# Mutating a nanobody against a DUF2285 domain-containing protein from Paracoccus

Target sequence: MQRLPLIENREPAMAREFQDQPPAGDEPTSYDKEQLTLYLRLLDADRDGAGWQEAFEIIFGIDPSEHPERAEKVFTSHLDRAKWLASSGYLELLIAGRG

Starting nanobody (VHH): QVQLVESGGGSVQAGGSLRLSCAASGNTDSIRIYGWFRQAPGKEREGVAALLRAYGVKYYADSVKGRFTVSLDNAKNTVYLQMNSLKPEDTALYYCAAVAVDYGRPGSSSPPYIYWGQGTQVTVSA

Predicted complex (target, then binder):
């Protein structure tokens, strides 16, 4: 019996927990509210200069190497959305609305 | 867990200045956003200023832009709100807020936790 559990797999199909890209628009969406933690993690990774493949696997829990072009588009679209939400003040407003 | 304690409120004449402080303690490494909110009697709570720790990006409500400045001292885990050119309409109970995330395991997207201070009163007389 192992003393440390192994992470079972990187797993799941991207479709269940996030979309390939956030819904577009110039207002926050319910999807954005659900993905606040993911957006905050993306912003931290970007500030730290992490490579997108490593950050993608940690944040999305999926190995990007099987579908690298799709994974990069998922990463980039969500990071762009996070940056827009942060710079527009909507990220802060989404938090206040929860409150 | 995170605790927030505000200080620096008080009474001041219009045109004056105050500096609010918010000391964070506990699991402060988990905090990603600091915010200042205010609530006047009979009104809804409104966002005043916020600071995103990534990039140090700052947000201000239009009503305070150019007069208020938010800043963070990371070493002290203390966020400040410098309020200049105060107006009677700035009178409110001011709250510090902190948004914290638990990263968890890969692929986790647990909602952020929101912590609030007790508030500090700012009163601006004409």
């Amino acid at each position: 019996m192992q003393r440390l559990p192994l992470i079972e797999n990187r797993e799941p199909a991207m479709a269940r927990e996030f979309q390939d890209q956030p819904p577009a628009g110039d207002e926050p969406t319910s999807y954005d509210k659900e993905q606040l933690t993911l957006y905050l993690r993306l912003l931290d990774a970007d500030r730290d200069g992490a490579g997108w493949q490593e950050a993608f696997e940690i944040i999305f829990g999926i190995d990007p190497s099987e579908h690298p072009e799709r994974a990069e588009k998922v990463f980039t679209s969500h990071l762009d959305r996070a940056k827009w939400l942060a710079s527009s003040g909507y990220l802060e407003l989404l938090i206040a609305g929860r409150g | 867990q995170v605790q927030l304690v505000e200080s620096g409120g008080g009474s001041v004449q219009a045109g004056g200045s105050l500096r609010l402080s918010c000391a964070a303690s506990g699991n402060t490494d988990s905090i990603r956003i600091y915010g200042w909110f205010r609530q006047a009697p009979g009104k809804e709570r409104e966002g005043v200023a916020a600071l995103l720790r990534a990039y140090g990006v700052k947000y201000y409500a239009d009503s305070v832009k150019g007069r208020f400045t938010v800043s963070l001292d990371n070493a002290k885990n203390t966020v400040y709100l410098q309020m200049n050119s105060l107006k009677p309409e700035d009178t409110a109970l001011y709250y510090c807020a902190a948004v914290a995330v638990d990263y968890g395991r890969p692929g986790s997207s647990s909602p952020p936790y929101i912590y609030w201070g007790q508030g500090t009163q700012v009163t601006v007389s004409a």

The site was mostly helical. One target stretch placed hydrophobic L36, L40 and L43 among polar T37 and charged R41, D44, D46 and R47, while another ran from K83 to R98. All three of the nanobody's binding loops, CDR1 to CDR3, reached this surface. Residues are numbered sequentially along each chain, not by an antibody scheme.

Nothing was tested at the bench, so all structures and effects on binding are computed predictions. In each round, a script mutated the best nanobody so far, called the parent, which was kept unless the variant outperformed it.

## Round 1

The CDR3 mutations Y103→R, G107→L and P112→E had a strongly negative predicted effect. In the parent, Y103 lay against target R41 and hydrogen-bonded to D44, G107 made backbone hydrogen bonds with target I58 and I59, and P112 touched target L36. The variant could not be placed reliably. Charge repulsion beside R41 was one possible cause.

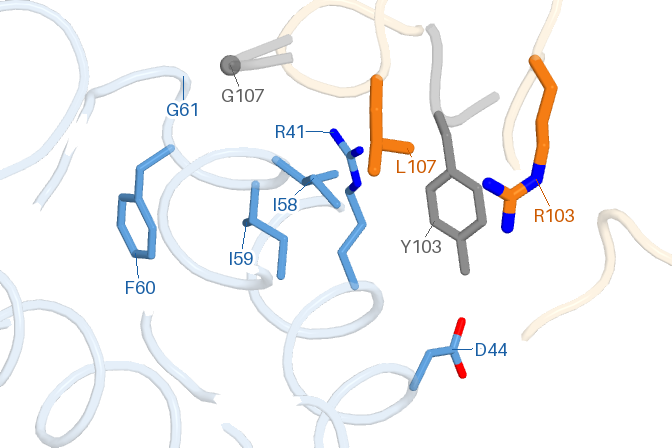
G107→L and Y103→R overlaid on the parent's pose near target R41, D44 and I59, with old side chains gray, new ones orange and target residues blue. In every panel, a dashed line is a polar contact in that particular model; a bond that most other predictions lack is treated as absent in the text.

## Round 2

R105→L and I114→R, both in CDR3, were computed to be highly unfavorable. R105 had only grazed target R41, whereas I114 had rested against target I95 and R98. No dependable pose emerged, perhaps because the new arginine brought positive charge toward R98.

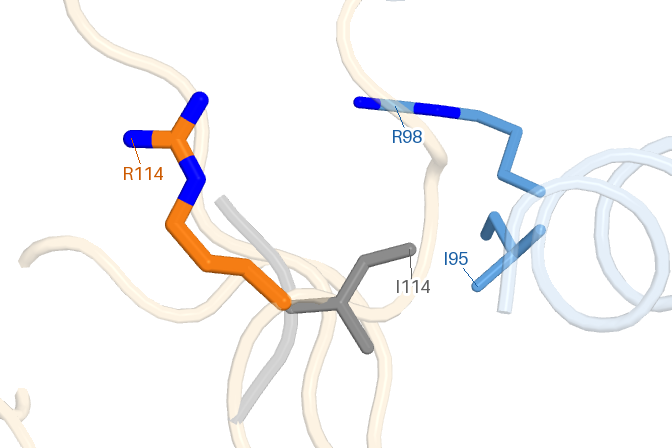
I114→R overlaid on the parent's pose beside target I95 and R98.

## Round 3

For V57→F in CDR2, with V101→I and S109→G in CDR3, the predicted effect was positive. V57 had scarcely reached target A86, but the phenyl ring lay against both A86 and S87. I101 kept valine's contacts with target T37 and L40 and added R41. Position 109 remained peripheral, now brushing target M14 instead of E34, Q35 and T37.

The larger hydrophobic side chains plausibly filled spare room, although their contributions were not separated. This variant became the parent.

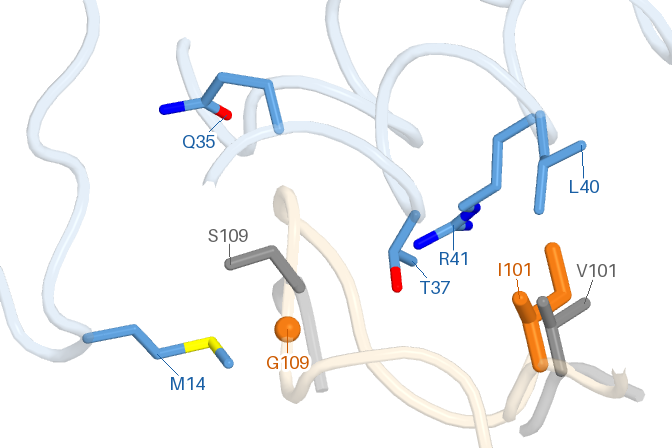
V101→I and S109→G with target M14, T37, L40 and R41.

## Round 4

Combining Y55→E in CDR2 with V99→F and I101→N in CDR3 was computed to be very unfavorable. Y55 had contacted target L43, D46 and R47, hydrogen-bonding to D46, while V99 had touched target I95. The variant's placement was uncertain. Glutamate might have repelled D46, and asparagine offered less nonpolar surface to target L40.

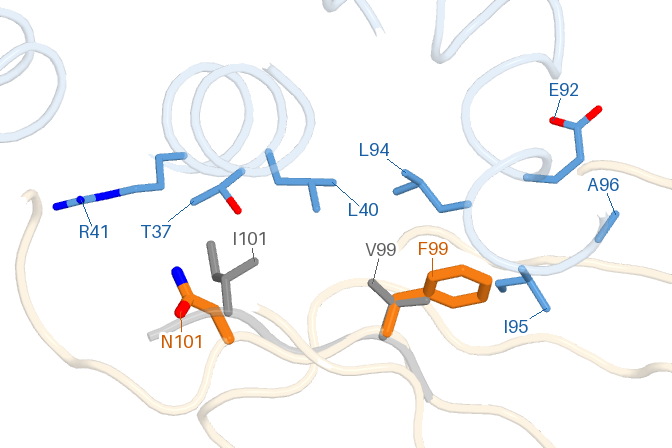
I101→N and V99→F overlaid on the parent's pose near target T37, L40, R41 and I95.

## Round 5

I33→L in CDR1, together with Y103→W and G107→M in CDR3, gave a large negative predicted effect. Residue 33 exchanged target L40 for E92, a poorer partner for a hydrocarbon. W103 still lay against target R41 but lost the hydrogen bond to D44. M107 turned glycine's now marginal contact with target I59 into firmer packing, apparently without compensating.

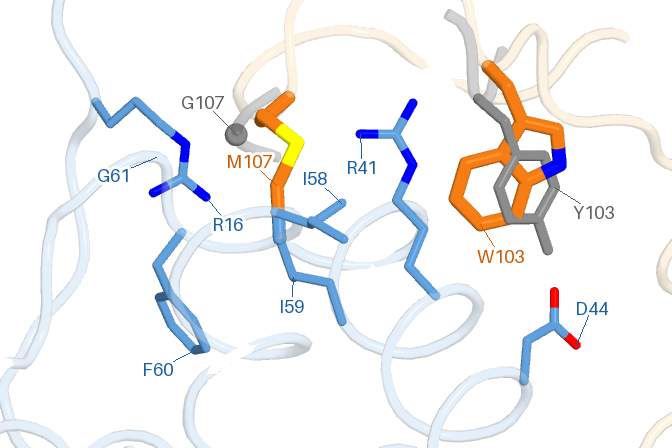
G107→M and Y103→W near target R41, D44 and I59.

## Round 6

The predicted effect of F57→N in CDR2, with R105→P and I114→N in CDR3, was strongly negative. N57 traded ring packing for a hydrogen bond to the backbone of target A86. Position 105 still only grazed target R41, and position 114 lost its faint contact with R98.

The pose shifted: nanobody Y113 gained target I95, but nanobody F37 and V99 lost their packing, and Y103 its bond to target D44. Proline may have constrained CDR3 awkwardly.

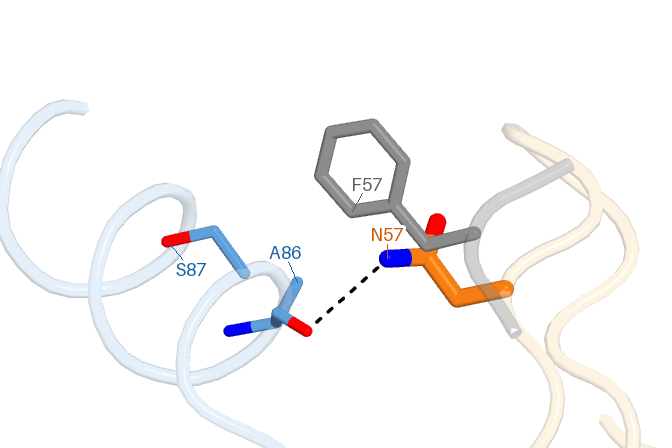
F57→N beside target A86 and S87.

## Round 7

Y34→I in CDR1, F57→L in CDR2 and P112→S in CDR3 were together computed to be unfavorable. Neither residue at 34 made lasting target contact. L57 reached target A86 but not S87, and S112 exchanged packing on target L36 for a hydrogen bond to T37. The nanobody moved, and its I101 lost target R41. The new bond apparently did not offset the reduced packing.

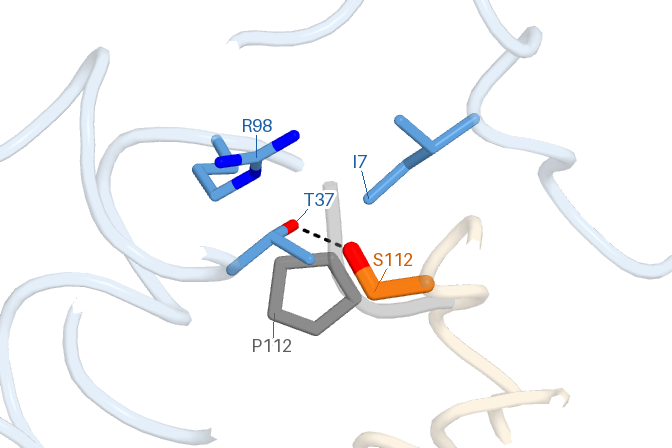
P112→S near target T37 and R98, with the parent overlaid on the new pose.

## Round 8

With R32→K in CDR1 and S108→P in CDR3, the predicted effect was negative. Lysine preserved arginine's packing on target L40 and salt bridge with D44, while proline kept target L38 and added R16. The pose shifted, but these contacts did not explain the decline.

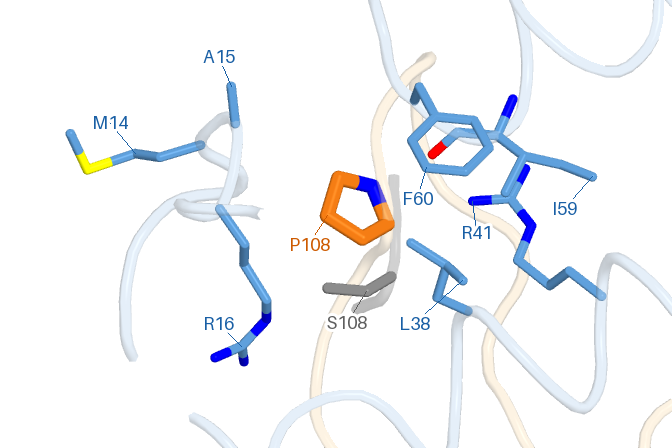
S108→P near target R16, L38 and R41.

## Round 9

Y55→W in CDR2 and G107→I in CDR3 were computed to be unfavorable. Tryptophan stayed against target D46 and R47 but lost L43 and the hydrogen bond to D46. Isoleucine packed against target T37, L38, R41 and I59, far more than glycine had. The losses at 55 may have outweighed this added burial.

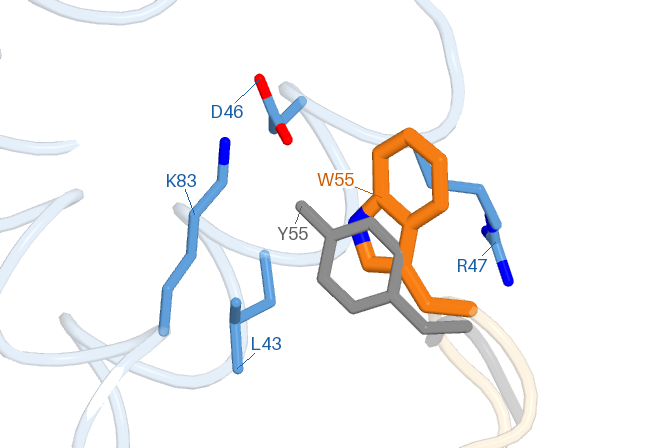
Y55→W with target L43, D46, R47 and K83.

## Round 10

A large negative effect was predicted for I33→Q in CDR1, Y55→Q in CDR2 and S108→M in CDR3. The parent's residues had touched target L40, L43 and L38, respectively, and the variant found no convincing pose. Two flexible, polar glutamines probably covered those leucines poorly.

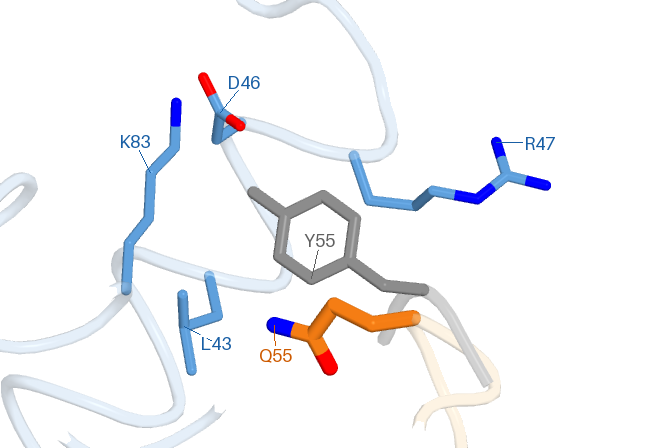
Y55→Q overlaid on the parent's pose near target L43, D46 and R47.

## Round 11

F57→L in CDR2 and Y103→L in CDR3 had an essentially neutral predicted effect. L57 again kept only target A86. L103 lost the bond to target D44 and hardly reached R41, which nanobody I101 also released.

New hydrogen bonds, from nanobody Y59 to the target A86 backbone and from the nanobody D102 backbone to target R41, may have compensated. Neither aromatic ring appeared indispensable, but the parent was retained.

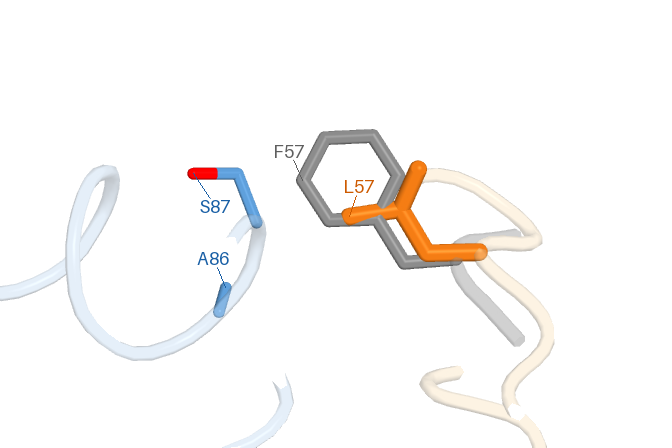
F57→L beside target A86 and S87.

## Round 12

R32→N and I33→F in CDR1, with P112→Q in CDR3, were computed to be highly unfavorable. No reliable complex was obtained. Neutral asparagine could not reproduce the salt bridge with target D44, and the other mutations may have disturbed packing on target L40 and L36.

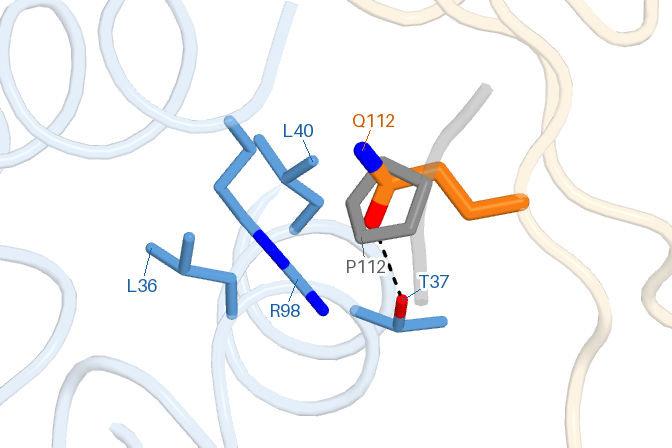
P112→Q near target L36, T37, L40 and R98.

## Round 13

For Y55→H and Y59→R in CDR2, plus R105→D in CDR3, the predicted effect was negative. Histidine reproduced tyrosine's contacts, including the bond to target D46, and position 105 remained marginal. R59, however, left target G89 and E92 to touch S88 and hydrogen-bond to its backbone. That exchange was the most visible candidate for the cost.

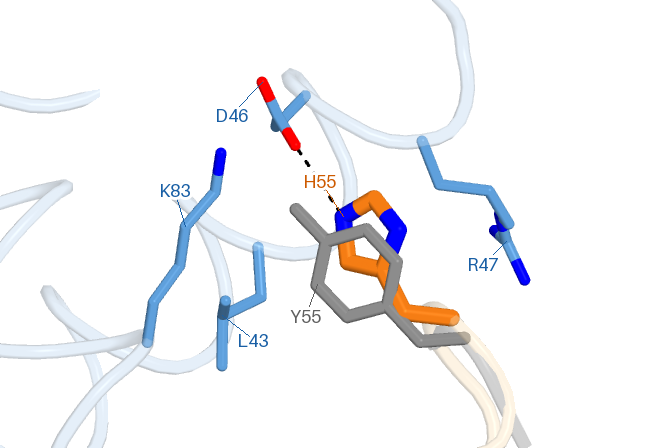
Y55→H with target L43, D46, R47 and K83.

## Round 14

The combination of I33→W and G35→M in CDR1 with S110→Q in CDR3 was computed to be very unfavorable. I33 had touched target L40, G35 had made no persistent contact, and the S110 backbone had bonded to target T37. The variant's pose was unresolved, possibly because its bulkier side chains crowded CDR1.

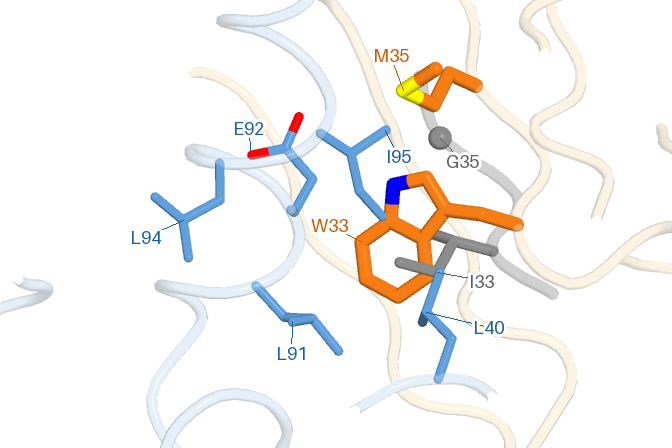
I33→W and G35→M near target L40, L91, E92 and I95.

## Round 15

The CDR3 mutations P106→Y, G109→H and S110→H left predicted binding about unchanged. At two formerly peripheral positions, Y106 settled against target E57 and I58, and H109 against target L38. H110 kept the backbone bond to target T37, while nanobody I101 lost target R41. This part of the loop seemed to tolerate larger residues without benefiting, and the parent stayed.

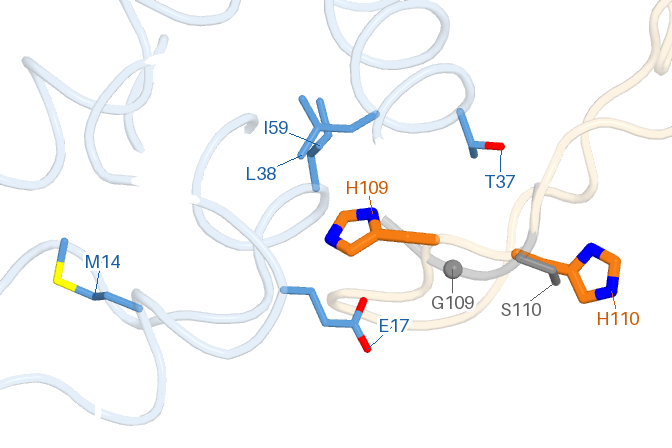
G109→H and S110→H near target M14, T37 and L38.

## Round 16

G107→N and I114→N, both in CDR3, were computed to be favorable. Where glycine had only brushed target I59 and F60, N107 packed against target L38 and hydrogen-bonded to the L38 backbone, to R41 and to the I59 backbone. N114 made no stable contact.

The pose shifted, adding the nanobody Y59 and D102 bonds seen in round 11. Nanobody F37, Y55 and V99 lost target A96, R47 and I95, respectively, and nanobody R53 approached the like-charged target R47. Asparagine's amide, both donor and acceptor, plausibly suited the polar groups around position 107, although that mutation was not isolated. Both mutations passed into the new parent.

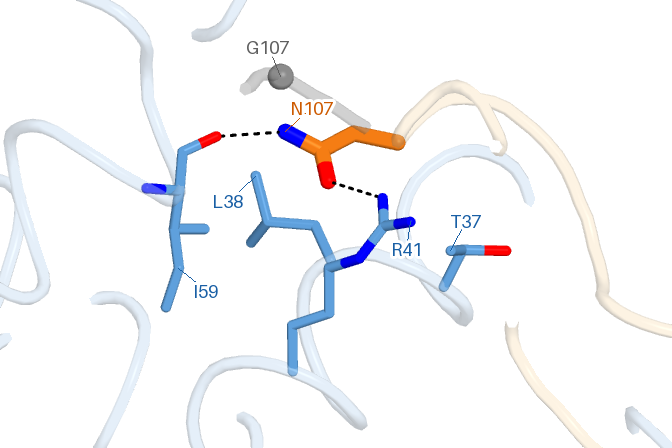
G107→N with target T37, L38, R41 and I59, the earlier parent overlaid on the new pose.

## Round 17

Pairing R32→K in CDR1 with the CDR3 reversion N107→G had a negative predicted effect. Lysine again kept the salt bridge with target D44. Glycine lost asparagine's hydrogen bonds, while nanobody D102 and R105 lost their bonds to target R41 and T37, respectively. This suggested that N107 organized the loop, though R32→K had also accompanied the decline in round 8.

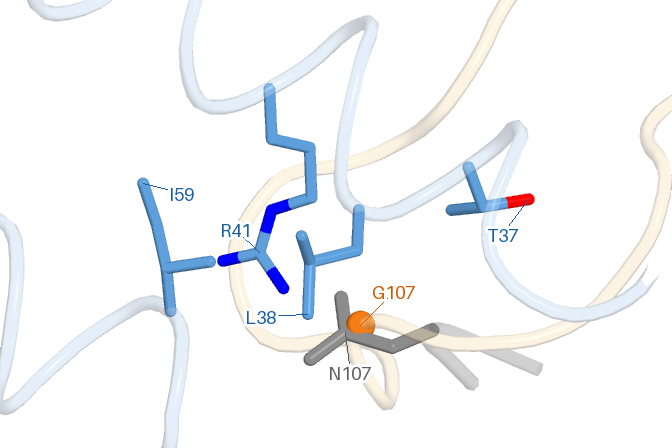
N107→G with target T37, L38, R41 and I59.

## Round 18

D102→E and Y113→L in CDR3 were computed to be unfavorable. Both positions lost steady contact: D102 had bonded through its backbone to target R41, and Y113 had hydrogen-bonded to target E92 while covering I95 and A96. The shifted pose restored some packing and separated nanobody R53 from target R47, but nanobody Y59 lost target A86 and E92. Leucine probably lacked the reach of tyrosine, as well as its hydroxyl.

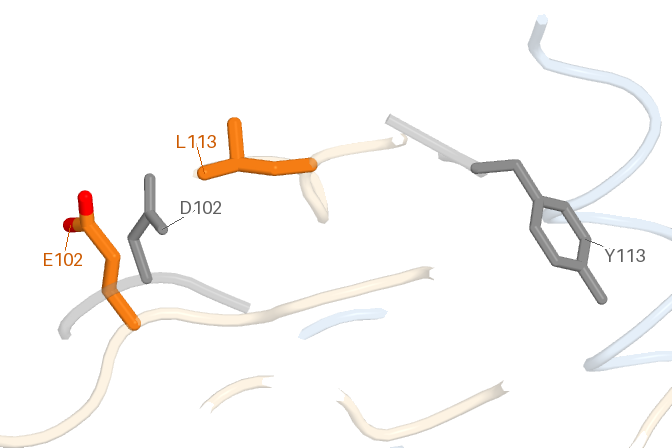
Y113→L and D102→E, with the parent overlaid on the new pose and no target residue close enough to draw.

## Round 19

The predicted effect of F57→P in CDR2 and P111→E in CDR3 was strongly negative. F57 had covered target A86 and S87, and P111 had nestled against target L36, T37 and I95. The variant could not be positioned with confidence. Proline may have distorted CDR2, and glutamate would have brought charge to a largely hydrophobic patch.

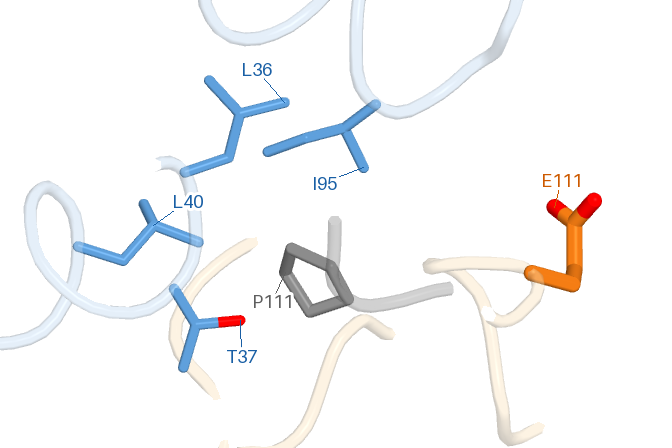
P111→E overlaid on the parent's pose near target L36, T37, L40 and I95.

## The resulting design

The best design came from round 16 and carried V57→F, V101→I, G107→N, S109→G and I114→N. It was predicted to be far better than the starting nanobody, with a confidently modelled interface.

Final sequence: QVQLVESGGGSVQAGGSLRLSCAASGNTDSIRIYGWFRQAPGKEREGVAALLRAYGFKYYADSVKGRFTVSLDNAKNTVYLQMNSLKPEDTALYYCAAVAIDYGRPNSGSPPYNYWGQGTQVTVSA

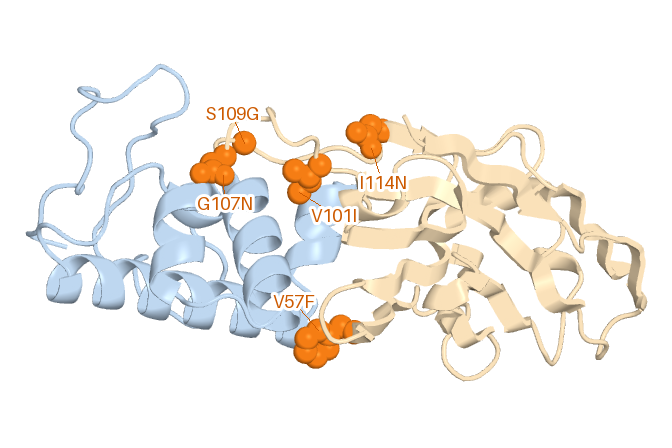
The final complex, with the target pale blue, the nanobody pale orange and side chains differing from the start as orange spheres.

## What the target asks of a binder

Because mutations came in groups, these preferences remain inferences. Around target L40 and D44, the predictions favored aliphatic nanobody residues, I33 and I101, alongside a salt bridge from R32. Around target T37, L38 and R41, they favored a hydrogen-bonding CDR3, with a small amide at 107 and backbone bonds from D102, R105 and G109.

Elsewhere, they favored tyrosines that both packed and hydrogen-bonded: Y55 at target L43 and D46, Y59 at target A86 and E92, and Y113 at target E92, I95 and A96. Nanobody position 57 suited phenylalanine or possibly leucine, and P111 supplied a compact nonpolar contact with target L36 and I95.

The predictions argued against combinations that put polar or charged groups at hydrophobic contacts, enlarged nanobody position 33, or placed bulky hydrophobic residues at 107. Extra contact alone did not ensure better predicted binding.